# Tuning an antibody Fv against a DUF5615 protein

The target, a DUF5615 domain-containing protein from Acidimicrobiaceae (possibly just one domain of it): MKLLLDENLSRRMLGILEPYFPESSHVSFVGLEGAKDTEIWSFAGESNFVIVTRDSDFSELAALHGPPPKVIVLQISNCRWRDMASPIIKKHSNHSGPSTT

The starting antibody Fv: VH: EVQLQESGPSLVKPSQTLSLTCSVTGDSVTKNLWSWIRKFPGNKLEYMGYINFLARTAYHPSLKSRISITRDTSKNQYYLQLNSVTTEDTATYYCARGKGEYWGQGTSVTVSS VL: DIVLTQSPATLSVTPGDSVSLSCRASQSVEVALHWYQQKSHESPRLLIKYATNLNSGIPSRFSGSGSGTDFTLSINSVETEDFGMYFCQQIYTKISTFGGGTKLEIK

Predicted structure:
């Protein structure tokens, strides 16, 4: 599975995440900086990305339209970027199906 | 497997327009971001610009007045057009997926009288 | 514009030597830096992603380090197939830039 980090997540997370999730990227690296959430949703679904976000708006899109794409919502506030990568890696290591819809 | 193949003229006269095609297999030009990159004599690489899956483009500021990147989704191709070429545009031109994850073979273009 | 300065411009070594190639950015690019090898008559090959991550299929004698403005590509025990050009690329800005390259050549 490959991750697409939303605009409000640090690009530095890719240094830690990419070895666990090859071909993961950030919206700024695929020309989606400033794109509407619906545009990011459509891209992720077509390109087989899992959206990683701090924002409930993608959860609402998932509830309305269903997967794909899957969404991981990070509910950890005021964290440094290193602290946000660890839960994503831990969840992958547990290997227990989709993380959100 | 993703493959990219450049095609177009190997010789263009000064003041003419250089037109190149990138043919993509194993992926769709409607997905991802697609780039044009060139290598000058002397091994200098220049990132020329991209077209993304929304057909939004971005161009190197020095080329902005004379470059155009477009696509044809039915042919799964994207294109470079560079107007008003000079001998300084002599280079090997590459198409690439993303900003350089996969590269085409490159096509050598000489601008000469 | 973010300028990437690679040094040295040319590095002459014998097979078996270990080498380090430098890439310095004019401003921070965080970890958004890639390393490429280009041999004669070939397309560039992605070696290292995001400053430190070895690309799939690349031999483990290649490694990358650094963040921010100072980056290093290391080749542990150079093999004859490693001679060629090495480029760094920043993908931090919308329009990417490349370093001027380091030529790795046989002594």
């Amino acid at each position: 599975m490959k991750l697409l980090l939303d605009e409000n997540l640090s690009r530095r997370m890719l240094g830690i995440l990419e070895p666990y999730f090859p071909e993961s990227s950030h919206v700024s690296f695929v020309g989606l900086e400033g794109a509407k959430d619906t545009e990011i949703w459509s891209f992720a679904g077509e390109s087989n990305f899992v959206i990683v976000t701090r924002d409930s708006d993608f959860s609402e899109l998932a509830a309305l339209h269903g997967p794909p794409p899957k969404v991981i919502v990070l509910q950890i506030s005021n964290c440094r970027w290193r602290d946000m990568a660890s839960p994503i890696i831990k969840k992958h290591s547990n290997h227990s199906g989709p993380s959100t819809t | 497997e993703v493959q990219l193949q450049e095609s177009g003229p190997s010789l263009v006269k000064p003041s003419q327009t250089l037109s190149l095609t990138c043919s993509v297999t194993g992926d769709s030009v409607t997905k991802n971001l697609w780039s044009w990159i060139r290598k000058f004599p002397g091994n200098k690489l220049e990132y020329m610009g991209y077209i993304n899956f929304l057909a939004r483009t971005a161009y190197h500021p020095s080329l902005k007045s004379r470059i155009s990147i477009t696509r044809d989704t039915s042919k799964n191709q994207y294109y470079l057009q560079l107007n008003s070429v000079t001998t300084e545009d002599t280079a090997t031109y590459y198409c690439a997926r993303g900003k350089g994850e996969y590269w085409g073979q490159g096509t050598s273009v000489t601008v000469s009288s | 514009d973010i300028v990437l300065t690679q040094s040295p411009a040319t590095l002459s070594v014998t097979p078996g030597d270990s080498v380090s190639l430098s890439c310095r950015a004019s401003q921070s690019v965080e970890v958004a830096l890639h390393w490429y090898q280009q041999k004669s008559h070939e397309s560039p090959r992605l070696l290292i992603k995001y400053a430190t991550n070895l690309n799939s299929g690349i031999p483990s004698r290649f490694s990358g380090s650094g963040s921010g403005t100072d980056f290093t590509l290391s080749i542990n025990s150079v093999e004859t197939e490693d001679f060629g050009m090495y480029f760094c690329q920043q993908i931090y800005t919308k329009i990417s830039t490349f370093g001027g390259g380091t030529k790795l050549e046989i002594k």

The site is largely helical, spanning parts of target Arg11 to Ser47, with intervening loops and the strand residue Lys2. HC and LC mark the binder's heavy and light chains, each numbered sequentially. All structures and outcomes here are computed, not measured.

Each design is built from, and compared with, the best so far, called the parent. The first parent is the starting Fv, which the modelling cannot place on the target with confidence.

## CDR-H1, CDR-H3 and the light-chain loops

If HC K31S + E101Y were adopted, would the pair be worth keeping? Yes, predicted binding improves, and this design becomes the parent. The Fv now settles into a pose, with HC Ser31 in CDR-H1 making a backbone hydrogen bond to target Ser47. HC Tyr101 in CDR-H3 finds no lasting partner, though removing a glutamate may help near target Glu18 and Glu23. This design alone cannot divide the credit.

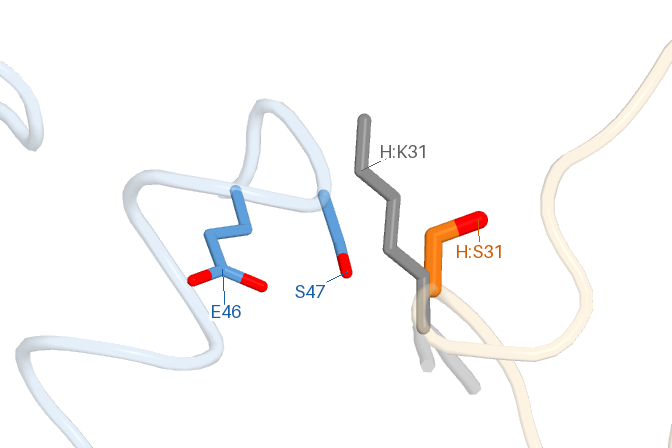
HC K31S beside target Glu46 and Ser47, with the old side chain gray, the new one orange and target residues blue. These views use one predicted model apiece and draw its polar contacts as dashes; the description keeps to bonds found in a majority of the models.

Is binding gained or reduced with LC A32W? Sharply reduced, the prediction says. In the parent, LC Ala32 of CDR-L1 rests against target Phe29; with tryptophan, no reliable pose emerges. A methyl group probably fits where an indole ring cannot, so alanine stays.

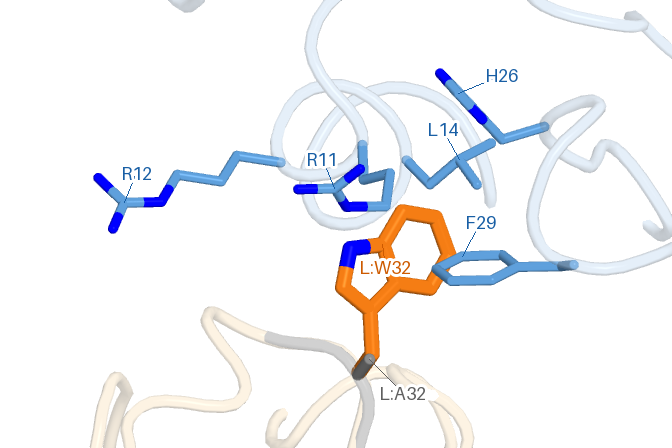
LC A32W laid onto the parent's pose, near target Arg11, Arg12, Leu14, His26 and Phe29.

Would the LC T93S design outcompete the parent? Yes, it is predicted to, and it becomes the new parent. Neither threonine nor serine at this CDR-L3 position keeps steady contact with the target, and neighboring LC Tyr92 loses its hydrogen bond to target Arg11. The contacts do not explain the gain.

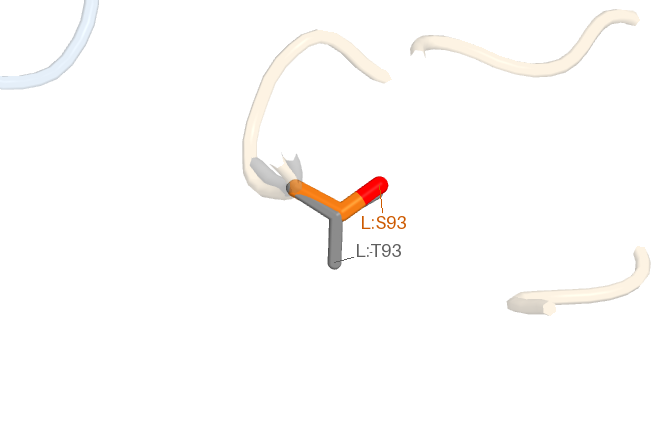
LC T93S, with no target residue close enough to be drawn.

## Around target Phe29, Val30 and Ser47

Would HC N52L + LC I91A be worth adopting? No, predicted binding falls steeply, and the pose becomes uncertain. In the parent, HC Asn52 of CDR-H2 hydrogen-bonds to the backbone of target Val30 and Gly31, while LC Ile91 of CDR-L3 leans on target Phe29. Leucine's side chain cannot form those bonds, and alanine offers the ring less surface. Either loss could be responsible.

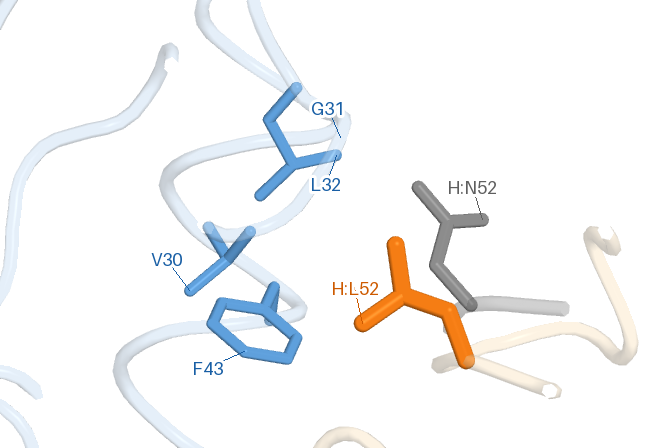
HC N52L beside target Val30, Gly31, Leu32 and Phe43.

Does binding rise or fall with HC N32S + Y102W? It is predicted to fall. HC Asn32 in CDR-H1 grazes target Phe43 and Ser47, whereas the shorter serine reaches only Phe43. In CDR-H3, HC Tyr102 brushes target Glu23; tryptophan loses that touch, and HC Tyr101 moves against Glu23 instead. These small shifts single out neither mutation, and both are dropped.

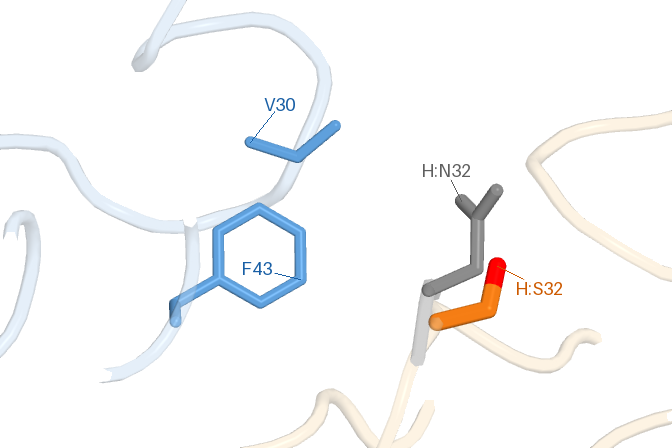
HC N32S beside target Val30 and Phe43.

Would HC K99D beat the parent for the target? No, it would be expected to lose. HC Lys99 in CDR-H3 just reaches target Phe29, and aspartate makes no steady contact. So faint a touch explains little, but the charge reversal may matter, since it adds an acid to a loop near target Glu18 and Glu23.

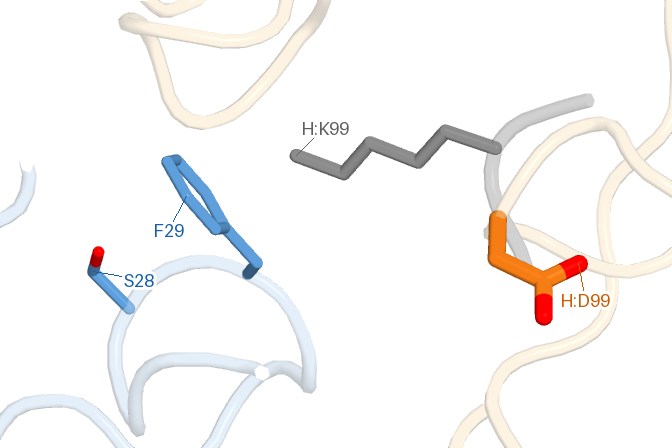
HC K99D near target Ser28 and Phe29.

If HC L33F were adopted, would it earn its place? No, computed binding declines greatly. Both leucine and phenylalanine at this CDR-H1 position lie against target Val30, and LC Tyr92 even regains its bond to target Arg11. The contacts leave the drop unexplained, although a rigid ring may fit this spot less well than leucine does.

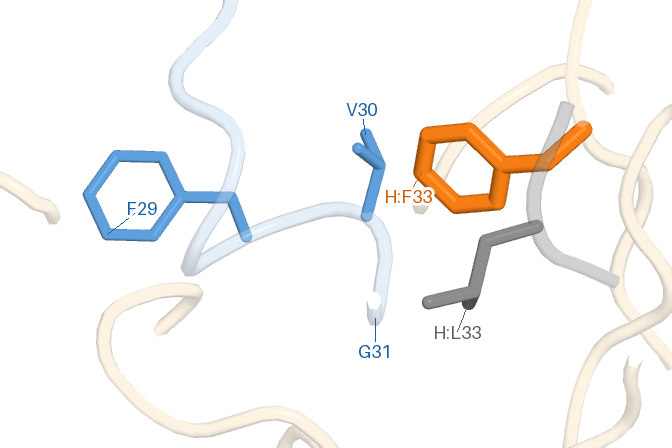
HC L33F beside target Phe29, Val30 and Gly31.

Is binding gained or reduced with HC S31F + Y101H? Greatly reduced in the prediction, with no trustworthy pose remaining. The parent's HC Ser31 sits against target Ser47 and bonds to it through backbone, while HC Tyr101 skims target Glu18 and Glu23. Phenylalanine may crowd the close approach to Ser47, but the histidine could also contribute. The parent stands.

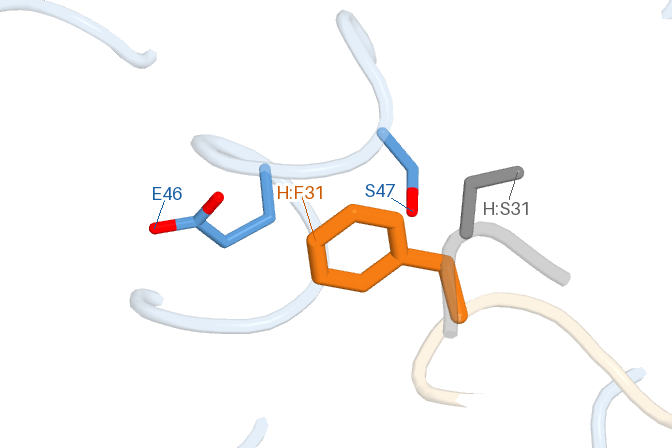
HC S31F beside target Glu46 and Ser47.

## The light chain at target Arg11, Glu18 and Phe29

Would the LC E30Q design outcompete the parent? No, the modelling puts it behind. LC Glu30 in CDR-L1 forms a salt bridge with target Arg11 and lies along Arg12. Glutamine keeps the Arg12 contact but loses the bridge, and the return of the LC Tyr92 bond to Arg11 does not compensate. Because the two side chains are so alike in shape, the negative charge appears to be what counts.

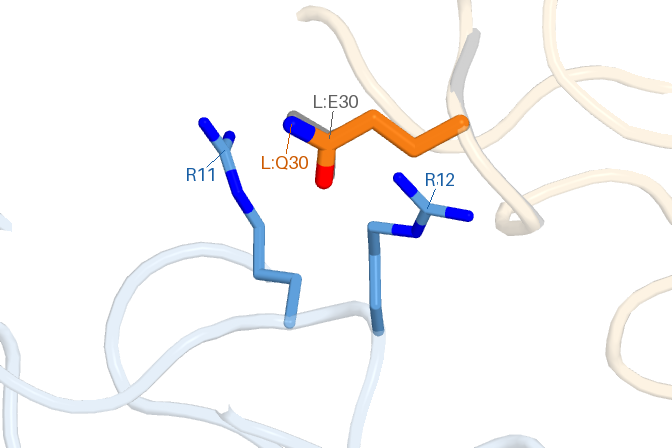
LC E30Q beside target Arg11 and Arg12.

Would LC K49R be worth keeping? No, predicted binding declines. LC Lys49, a framework residue, nestles against target Glu18 and forms a salt bridge with it, and arginine does both too. The contacts offer no explanation, though the broader guanidinium group may be harder to accommodate. Conserving a charge does not guarantee an equivalent fit.

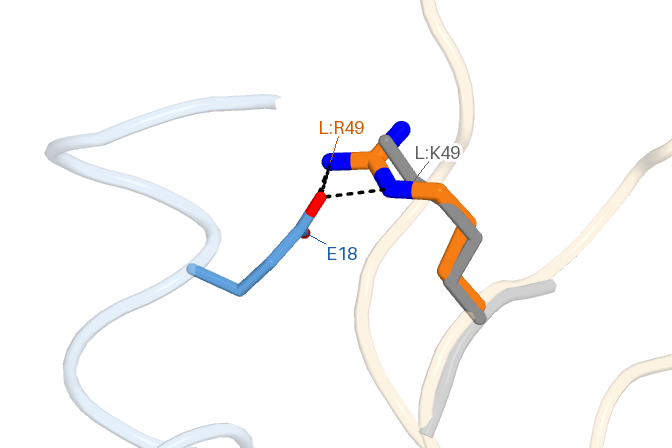
LC K49R beside target Glu18.

Does LC I91F strengthen or weaken binding? It strengthens predicted binding, and this design takes over as parent. Like isoleucine, phenylalanine in CDR-L3 presses against target Phe29, and LC Tyr92 recovers its hydrogen bond to target Arg11. That bond also appears in losing designs, so the likelier reason is a fuller, ring-against-ring contact with Phe29.

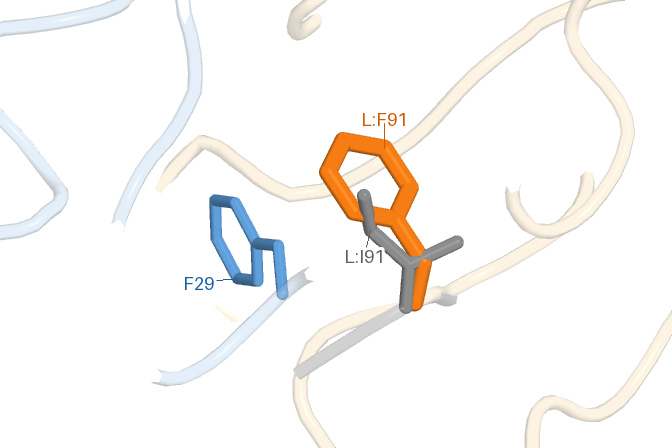
LC I91F beside target Phe29.

## The CDR1 and CDR2 loops of both chains

Would HC F53L + LC S28Y outdo the parent? No, it is expected to lose by a wide margin. HC Phe53 in CDR-H2 spans target Ser42, Phe43 and Glu46, while leucine retains only Phe43. In CDR-L1, LC Ser28 has no steady partner, and tyrosine merely grazes target Arg12.

Elsewhere, HC Arg56 gains contact with target Ala35 and a salt bridge to Glu39, and LC Asn53 gains a hydrogen bond to target Glu18, but HC Tyr102 loses its bond to target Glu23. Reduced coverage of the Phe43 helix is a plausible cause, though neither mutation is tested alone.

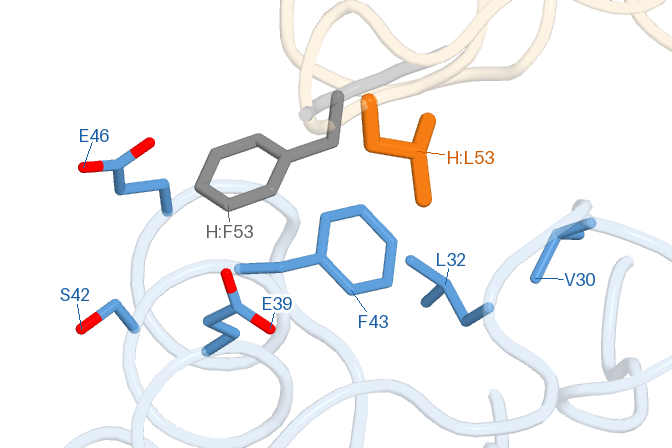
HC F53L among target Val30, Leu32, Glu39, Ser42, Phe43 and Glu46.

If LC Y50H were adopted, would it be worth keeping? No, predicted binding drops sharply, and the Fv can no longer be placed reliably. LC Tyr50 in CDR-L2 lies against target Leu14, Glu18 and Phe29 and hydrogen-bonds to the backbone of Ser24. Histidine is shorter and more polar, so it probably cannot both fill that space and reach the backbone.

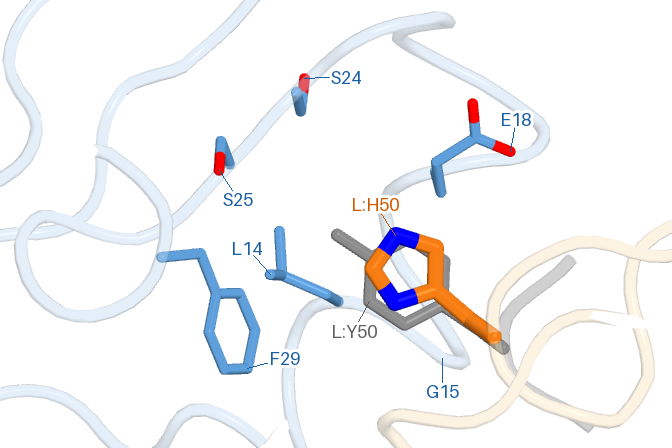
LC Y50H among target Leu14, Gly15, Glu18, Ser24, Ser25 and Phe29.

Is binding gained or reduced with HC S31K? Reduced, according to the prediction. The restored lysine lies against target Glu46 and Ser47 without forming a salt bridge, and the backbone bond to Ser47 passes from HC position 31 to HC Asn32. CDR-H2 shifts too: HC Phe53 trades target Glu46 for Leu32, HC Leu54 leaves Leu32, and HC Arg56 loses its bond to the backbone of target Glu33.

This reversion isolates position 31 and suggests that serine contributed to the first design's gain. A small residue seems to seat both loops better, which also fits the result with phenylalanine.

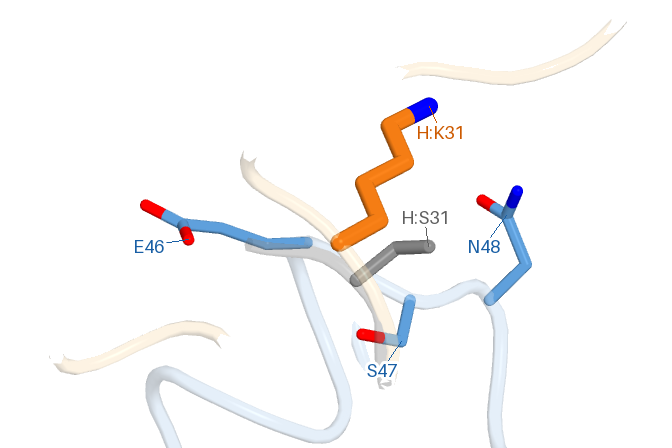
HC S31K beside target Glu46, Ser47 and Asn48.

Would LC E30W + N53V outcompete the parent? No, it is predicted to fall far behind. Tryptophan keeps the contact with target Arg12 but, like glutamine, gives up the salt bridge to Arg11. In CDR-L2, LC Asn53 touches target Pro19 and hydrogen-bonds to the backbone of Gly15. Valine loses that bond while touching Glu18 and Pro19, and LC Tyr50 gains contact with Gly15. Added packing apparently fails to replace the polar interactions, though each mutation's share is unknown.

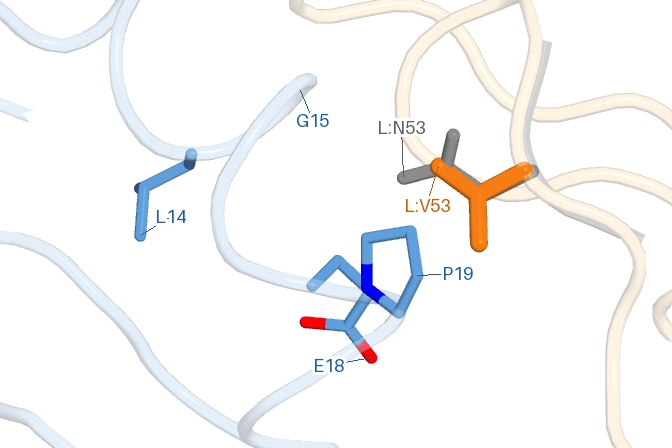
LC N53V beside target Leu14, Gly15, Glu18 and Pro19.

## The whole interface

The best design carries HC K31S + E101Y and LC I91F + T93S: VH: EVQLQESGPSLVKPSQTLSLTCSVTGDSVTSNLWSWIRKFPGNKLEYMGYINFLARTAYHPSLKSRISITRDTSKNQYYLQLNSVTTEDTATYYCARGKGYYWGQGTSVTVSS VL: DIVLTQSPATLSVTPGDSVSLSCRASQSVEVALHWYQQKSHESPRLLIKYATNLNSGIPSRFSGSGSGTDFTLSINSVETEDFGMYFCQQFYSKISTFGGGTKLEIK

Its predicted binding is far better than that of the starting Fv, and its modelled interface is moderately confident.

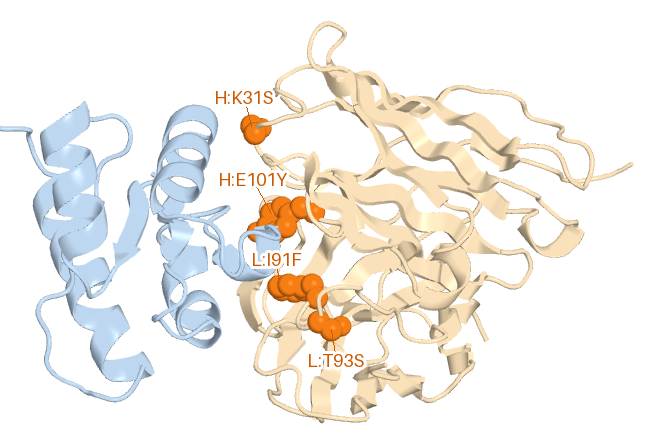
The final complex, with the target pale blue, the binder pale orange and side chains that differ from the start as orange spheres.

The predictions favor hydrophobic side chains of the right size around target Phe29 and Val30: aromatic LC Tyr50 and Phe91, small LC Ala32, and aliphatic HC Leu33. Along the Phe43 helix, they favor a small serine at HC 31, and the best design keeps a broad ring at HC 53.

Around these, they favor matched charges, with LC Glu30 facing target Arg11 and LC Lys49 facing target Glu18. CDR-H3 also meets the acidic patch: HC Tyr101 bonds to target Glu18, while HC Tyr102 and Arg97 engage target Glu23, though Arg97 sits near the like charge of target Lys2. HC Asn52 and LC Asn53 bond to target backbone and look worth preserving, although each is changed only alongside another mutation.

The predictions disfavor large rings at LC 32 and HC 33, long or bulky residues at HC 31, histidine at LC 50, arginine at LC 49, aspartate at HC 99 and loss of the negative charge at LC 30.